# Nanobody variants against a DUF551 domain-containing protein

The target was a DUF551 domain-containing protein from Bacillota.

Target sequence: MARIKVFNKEYLTKELGLPYDCELIEDDIIDTTRWSIVHEIVFEDNGKFYMTTYSEGATEYQNERPWEYEDEVKCTEVELKEVKVKKWIPVED

Starting nanobody, numbered sequentially along the chain: EVQLVESGGGLVKPGGSLRLSCAASGFTISTYVMAWFRQAPGKEREFVSAIRINGSAHYARSVKGRFTISRDNAKNSLYLQMNSLRAEDTAVYYCAANSRNFISNLAERWDYWGQGTLVTVSS

A model of the two together, with the target as the first chain:
Amino acid sequence: MARIKVFNKEYLTKELGLPYDCELIEDDIIDTTRWSIVHEIVFEDNGKFYMTTYSEGATEYQNERPWEYEDEVKCTEVELKEVKVKKWIPVED
Amino acid sequence: EVQLVESGGGLVKPGGSLRLSCAASGFTISTYVMAWFRQAPGKEREFVSAIRINGSAHYARSVKGRFTISRDNAKNSLYLQMNSLRAEDTAVYYCAANSRNFISNLAERWDYWGQGTLVTVSS
Repeated sequence: MARIKVFNKEYLTKELGLPYDCELIEDDIIDTTRWSIVHEIVFEDNGKFYMTTYSEGATEYQNERPWEYEDEVKCTEVELKEVKVKKWIPVED
Repeated sequence: EVQLVESGGGLVKPGGSLRLSCAASGFTISTYVMAWFRQAPGKEREFVSAIRINGSAHYARSVKGRFTISRDNAKNSLYLQMNSLRAEDTAVYYCAANSRNFISNLAERWDYWGQGTLVTVSS
């Protein structure tokens, strides 16, 4: 069961400086819509790592800002671990 | 075969400037996220800067405002313009690449690496 922590949006943006004005851990673009780019980020707060998403405008004329319409942001507590996955790989000569 | 080859390192006085180059072969840099890392003696390899496929750039706090990452898609090359150099910028600088559109400050999260070029900032 995932550990969820709910952060105040202003804490994230003003105290932690997310997503632009902070020391980057990871920032993954996971989706691009006609109007928005969706980012999945990892950040650190008080010795723990958290994952969440935000959207921003896809062009200079789309003014969507991170978490613009949210007062609180649900974040999943995460850790970096090695996992095994099964993949089809090309046979090499 | 993917290959990244850095050049442009050398000795420079504090306050000086250097421009590093990274020539890529075996892939087209315009379709990859590209980055610079550095490693000072006795330290872990640390993130310096990255540039996304769409050209947006990200910088470590310690270099923001002093370093500029760029690329020339026609020459298949990545660059790092380093200005206002300080003694603490002394390190081996590495070029790195990711085929996925994400940026990480963790070196282990990057797929391809160059051999490095030494930058020494000293009087």

All structures and effects on binding described here were computed, and experiments would be needed to confirm them.

1. N105D+R109L ranked far lower than the starting design, which remained the current lead. In the binder's CDR3, Asn105 had hydrogen-bonded to the backbone of target Leu24 and Ile25, while Arg109 had formed a salt bridge with target Glu26 and rested against Leu80. The mutant could not be placed reliably on the target. Adding a negative charge and removing a positive one probably suited this acidic surface poorly, although the two effects were not separated.

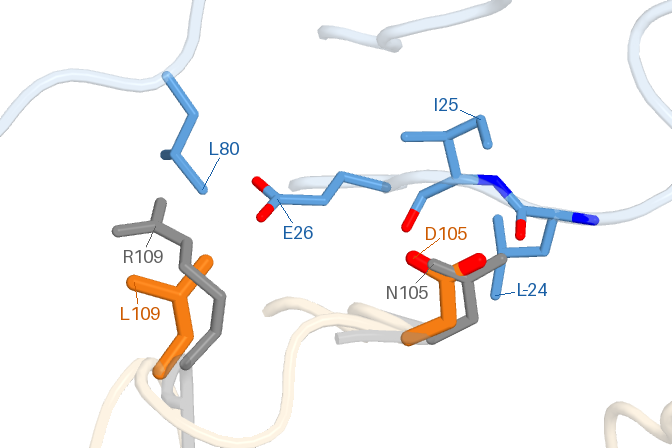
N105D+R109L overlaid on the earlier design's pose, with old side chains in gray, new ones in orange and target Leu24, Ile25, Glu26 and Leu80 in blue. Here and below, any dashes link polar atoms that lie close in one sampled model; a bond that most other predictions lack is treated as absent in the text.

2. N101Q+N105S was expected to enhance affinity and became the current lead. Binder Ser105 kept the main-chain pairing with target Ile25 and hydrogen-bonded to the backbone of both Leu24 and Ile25. Binder Gln101 only grazed target Asp28 and Ile29, losing the backbone bond that Asn101 had made to Ile29. A short hydroxyl side chain fitting close to the target backbone was a plausible source of the gain, but neither change was tested alone.

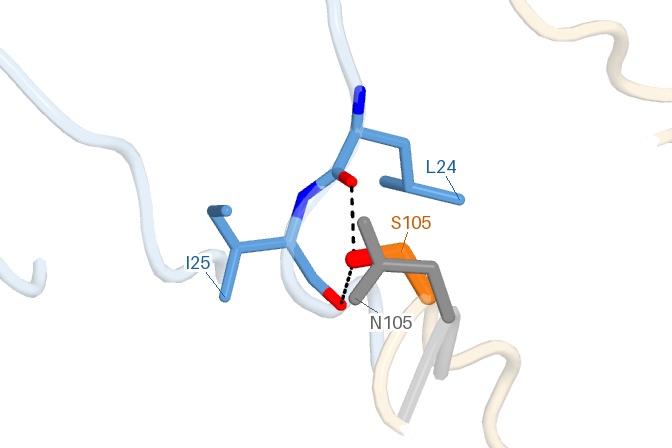
N105S beside target Leu24 and Ile25.

3. Computed binding went up with H58R+F102T, and both changes were carried forward. In CDR2, His58 had leaned on target Leu24, whereas Arg58 formed a salt bridge with target Asp27, lay against Tyr20 and hydrogen-bonded to the Pro19 backbone. Binder Thr102 kept the phenylalanine's contacts with target Glu26 and Asp28 and added a hydrogen bond to Asp28. Binder Gln101 also paired with the backbone of target Ile29. Both changes gave an acidic side chain a polar partner, which may explain their joint benefit.

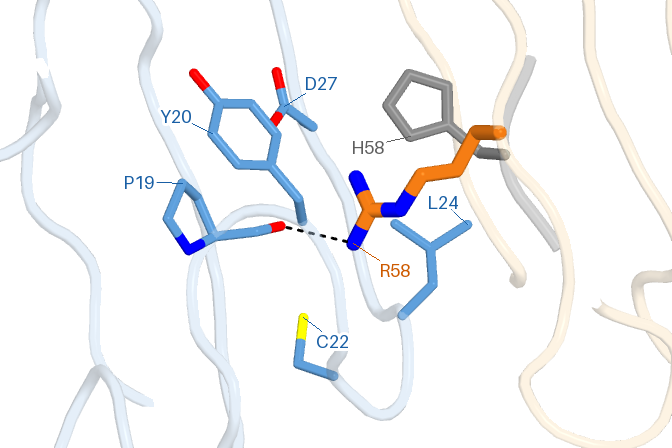
H58R with target Pro19, Tyr20, Cys22, Leu24 and Asp27.

4. S105D+R109T was expected to be a much weaker binder than the current lead and was dropped. It replaced the serine that bonded to the backbone of target Leu24 and Ile25, along with the arginine that paired with target Glu26. No dependable binding geometry emerged. As in the first mutant, a shift toward negative charge was a likely cause, with the share of each position unknown.

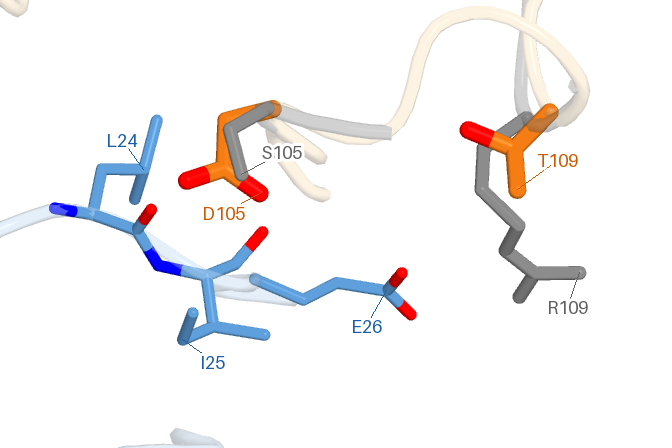
S105D+R109T superimposed on the earlier design's pose, with target Leu24, Ile25 and Glu26.

5. Predicted affinity was far lower for Q101W, so the glutamine stayed. Binder Gln101 had packed against target Ile29 and shared a backbone hydrogen bond with it, while the tryptophan only brushed target Asp27, Asp28 and Ile29. The bulky ring may have kept this part of CDR3 from settling along the target strand. New packing farther along the loop, including binder Leu106 on target Ile25, did not compensate.

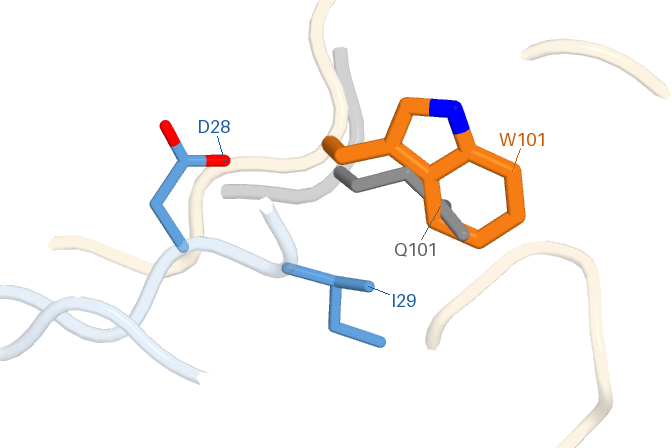
Q101W near target Asp28 and Ile29.

6. I103M ranked about level with the current lead and was not adopted. Like isoleucine, methionine touched target Leu24 and made a main-chain hydrogen bond with target Asp27. Elsewhere, binder Arg61 traded its salt bridge with target Glu23 for a backbone hydrogen bond. Position 103 appeared to accept another nonpolar side chain of similar size.

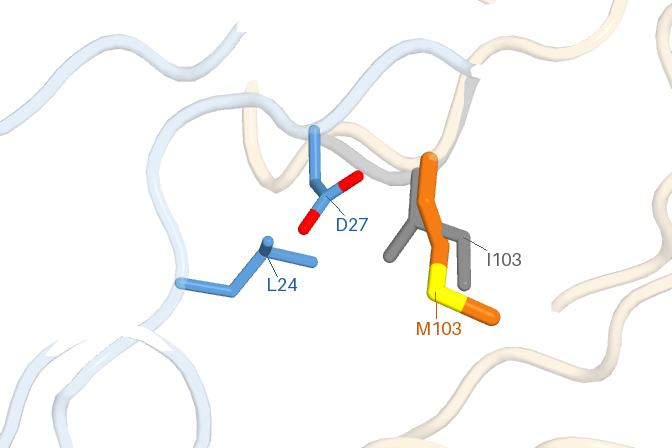
I103M alongside target Leu24 and Asp27.

7. R52F was expected to be a stronger binder and became the current lead. Arg52 in CDR2 had made a salt bridge with target Asp27, hydrogen-bonded to its backbone and touched Ile29. Phe52 gave up the polar bonds and packed against target Asp27, Ile29 and His39, while binder Arg58 gained a hydrogen bond to target Tyr54 and lost the one to Pro19. With Arg58 already supplying a positive partner for the aspartate, an aromatic ring may have made better use of this partly nonpolar patch.

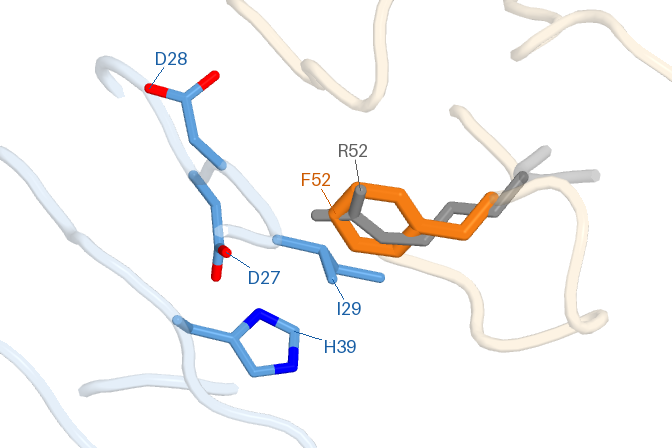
R52F with target Asp27, Asp28, Ile29 and His39.

8. R109K left computed binding essentially unchanged, and the current lead kept its arginine. Lysine preserved the salt bridge with target Glu26. This suggested that a positive charge on a long, flexible side chain mattered more here than the particular shape of arginine.

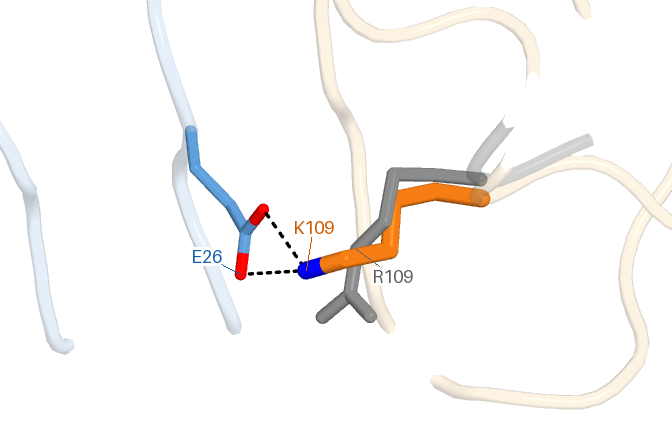
R109K next to target Glu26.

9. I103H was expected to reduce affinity sharply and was not kept. Histidine retained the backbone hydrogen bond with target Asp27 and added packing against that residue. In the binder framework, however, Phe47 lost contact with target Leu24, and Arg61 no longer lay against target Cys22 and Glu23. A polar, rigid ring may have disturbed a region that accommodated both isoleucine and methionine, although contacts were also gained elsewhere and the size of the drop was only partly explained.

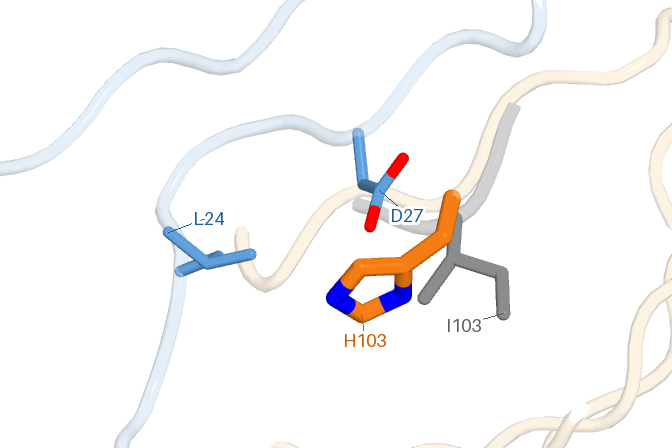
I103H beside target Leu24 and Asp27.

10. With S56R+R58H, predicted affinity stayed about the same, and the current lead was retained. Binder Ser56 had scarcely reached target Glu56, whereas Arg56 formed a salt bridge with it and hydrogen-bonded to the backbone of target Gly57. Binder His58 packed against target Tyr20, Leu24 and Asp27, making a hydrogen bond to Asp27 in place of the salt bridge and losing the bond to Tyr54. A gain at one position may have balanced a loss at the other.

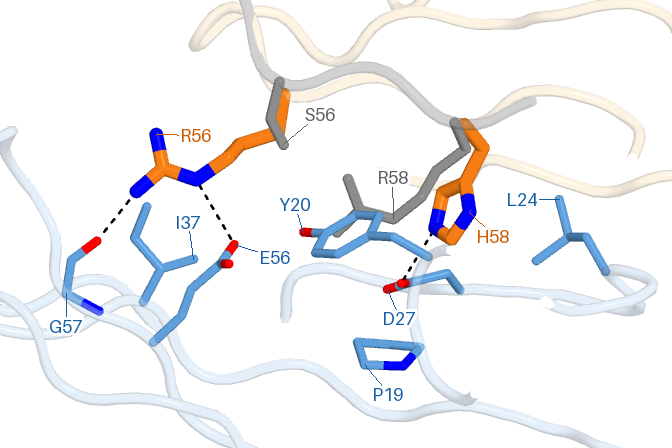
S56R+R58H with target Pro19, Tyr20, Leu24, Asp27, Ile37, Glu56 and Gly57.

11. Computed binding went down steeply with R58T, which was discarded. Threonine made no lasting contact with the target, so the arginine's salt bridge to target Asp27, hydrogen bond to Tyr54 and packing against Tyr20 all disappeared. It was probably too short to reach these partners. As a single change, it marked binder position 58 as a major contributor in the modelled complex.

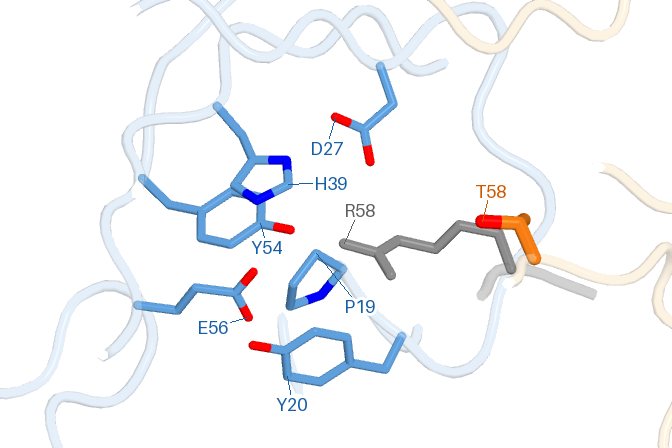
R58T with target Pro19, Tyr20, Asp27, His39, Tyr54 and Glu56.

12. L106I made no clear difference to the ranking and was not carried forward. Both leucine and isoleucine had only glancing contact with target Ile25, Glu26 and Leu80. Moving the branch point of such a loosely engaged side chain apparently mattered little.

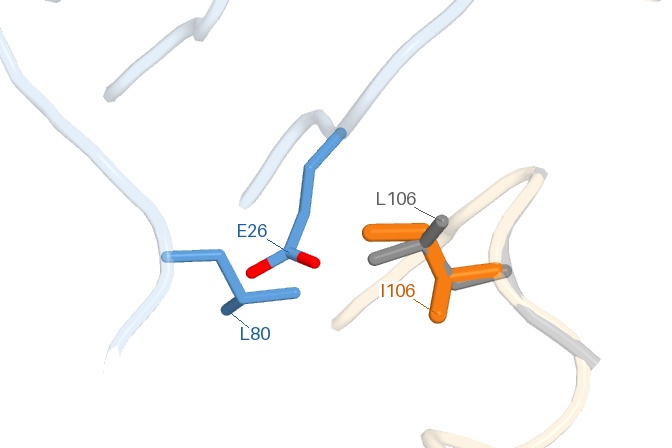
L106I near target Glu26 and Leu80.

13. R109Y was expected to be a weaker binder, leaving the current lead in place. Tyrosine found no stable partner, and the salt bridge with target Glu26 was gone. Binder Ser104 also lost its hydrogen bonds to target Glu26 and the Ile25 backbone. Together with the tolerance for lysine, this suggested that a positive charge at position 109 helped hold the neighboring part of CDR3 against the target.

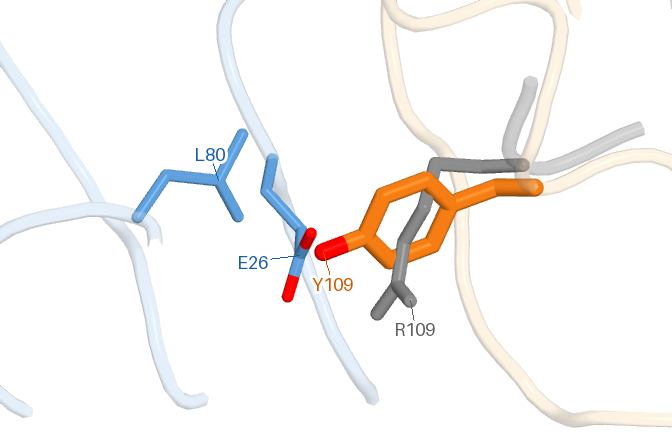
R109Y alongside target Glu26 and Leu80.

14. N54G+T102A ranked lower, and neither change was kept. Binder Asn54 had only skimmed target Ile29 and Ile37, and glycine made no persistent contact. Binder Ala102 still touched target Asp28 but lacked the threonine's hydrogen bond to it and its packing against target Glu26. A new salt bridge from binder Arg100 to target Glu26 did not make up the difference. The missing hydroxyl was a plausible cause, although glycine could also have loosened CDR2.

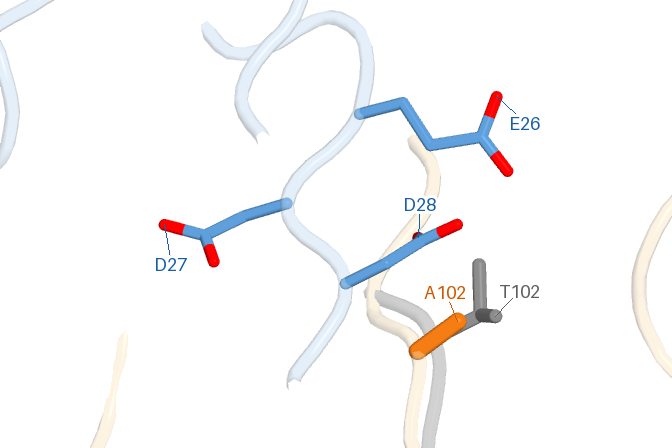
T102A with target Glu26, Asp27 and Asp28.

15. Predicted affinity for Y59F was similar to that of the current lead, which stayed in place. Binder Tyr59 had no consistent contact with the target, and phenylalanine came only marginally within reach of target Cys22. The tyrosine hydroxyl therefore seemed to add little to the interface.

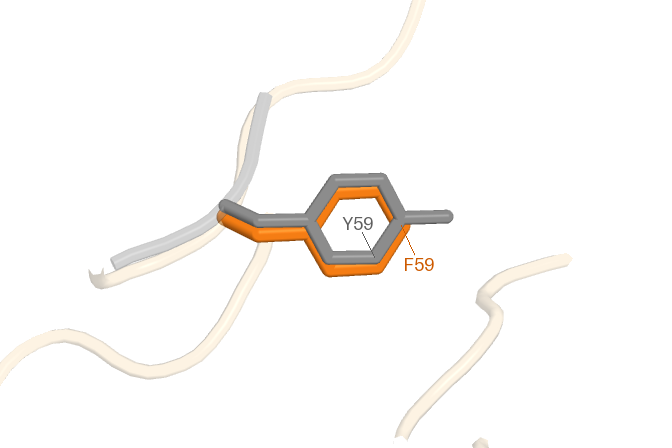
Y59F, with no target residue near enough to be shown.

16. S105W+L106I was expected to reduce affinity and was set aside. Binder Trp105 kept the main-chain pairing with target Ile25 and lay against Leu24 and Ile25, but lost the serine's additional hydrogen bonds to their backbone. Binder Ile106 also packed against target Ile25. Because L106I alone had been neutral in the same design, the tryptophan was the likelier cause, its bulk apparently a poor substitute for a well-placed hydroxyl.

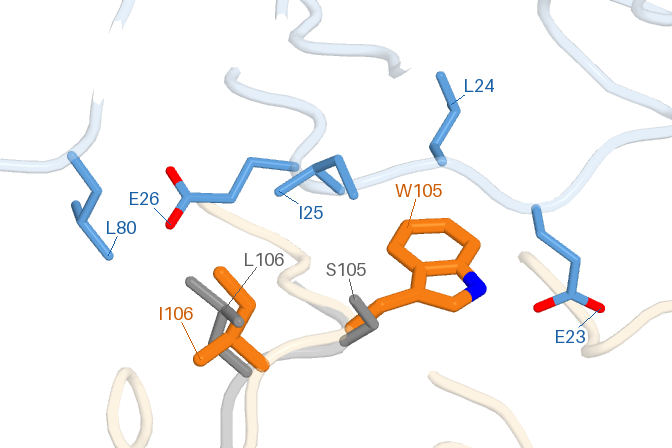
S105W+L106I with target Glu23, Leu24, Ile25, Glu26 and Leu80.

17. Computed binding held roughly steady with T102K, and threonine was retained. Lysine replaced the hydrogen bond to target Asp28 with salt bridges to target Glu26 and Asp28, while still packing against Asp28. The cost of stripping water from charged groups and restraining a long side chain may have cancelled the added attraction.

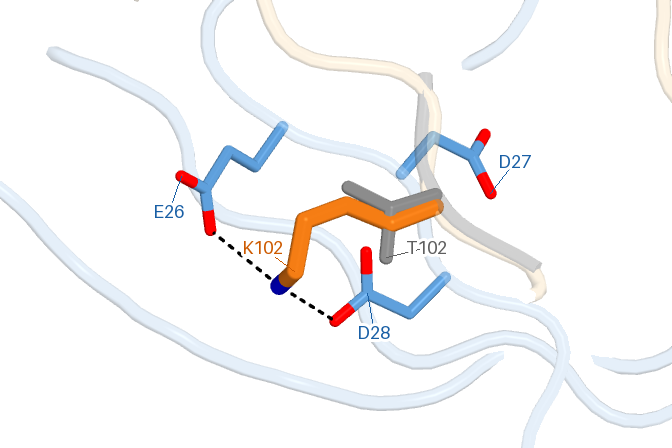
T102K beside target Glu26, Asp27 and Asp28.

18. Y59F+Q101L ranked on a par with the current lead and did not replace it. Binder Phe59 again only grazed target Cys22. Binder Leu101 reproduced the glutamine's backbone hydrogen bond and packing with target Ile29. The side-chain amide thus appeared dispensable, and the contrast with tryptophan pointed to size as the more important property at this position.

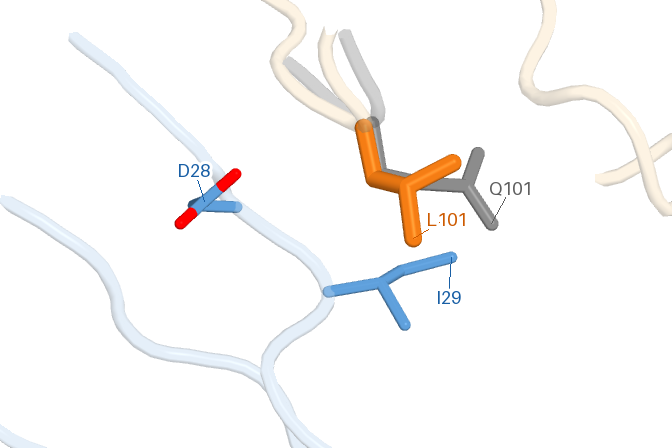
Q101L next to target Asp28 and Ile29.

The best design overall was mutant 7, which carried R52F+H58R+N101Q+F102T+N105S relative to the starting nanobody. It ranked far higher than the start, and its interface was predicted with confidence.

Final sequence: EVQLVESGGGLVKPGGSLRLSCAASGFTISTYVMAWFRQAPGKEREFVSAIFINGSARYARSVKGRFTISRDNAKNSLYLQMNSLRAEDTAVYYCAANSRQTISSLAERWDYWGQGTLVTVSS

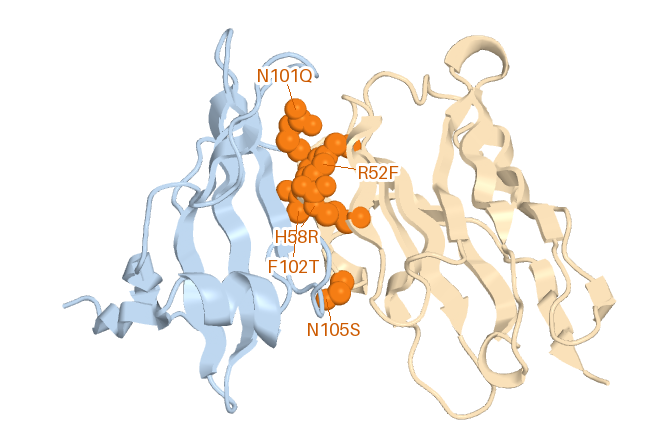
The whole final complex, with the target in pale blue, the binder in pale orange and side chains that differ from the start as orange spheres.

Taken together, the predictions favored a binder whose CDR3 ran along target residues Leu24 to Ile29, with main-chain hydrogen bonds from binder positions 101, 103 and 105 to target Ile29, Asp27 and Ile25, respectively. They supported a medium-sized residue such as glutamine or leucine at 101, nonpolar isoleucine or methionine at 103, and a small serine at 105. The acidic target residues Glu26 and Asp28 were well matched by threonine or lysine at binder position 102. Target Glu26 also took a salt bridge from arginine or lysine at 109 and a hydrogen bond from binder Ser104, which was never varied.

In CDR2, the predictions favored phenylalanine at 52, against target Asp27, Ile29 and His39, and arginine at 58, reaching target Tyr20, Asp27 and Tyr54. Histidine at 58 was comparable when accompanied by arginine at 56. Binder framework residues Phe47, Arg61 and Lys64 added contacts with the target loop from Tyr20 to Leu24, though their importance went untested. Conservative changes at binder positions 59 and 106 made little difference.

The predictions argued against tryptophan at 101 or 105, histidine at 103, threonine at 58 and loss of the positive charge at 109. They also disfavored glycine at 54 combined with alanine at 102, and strongly disfavored aspartate at 105 combined with an uncharged residue at 109.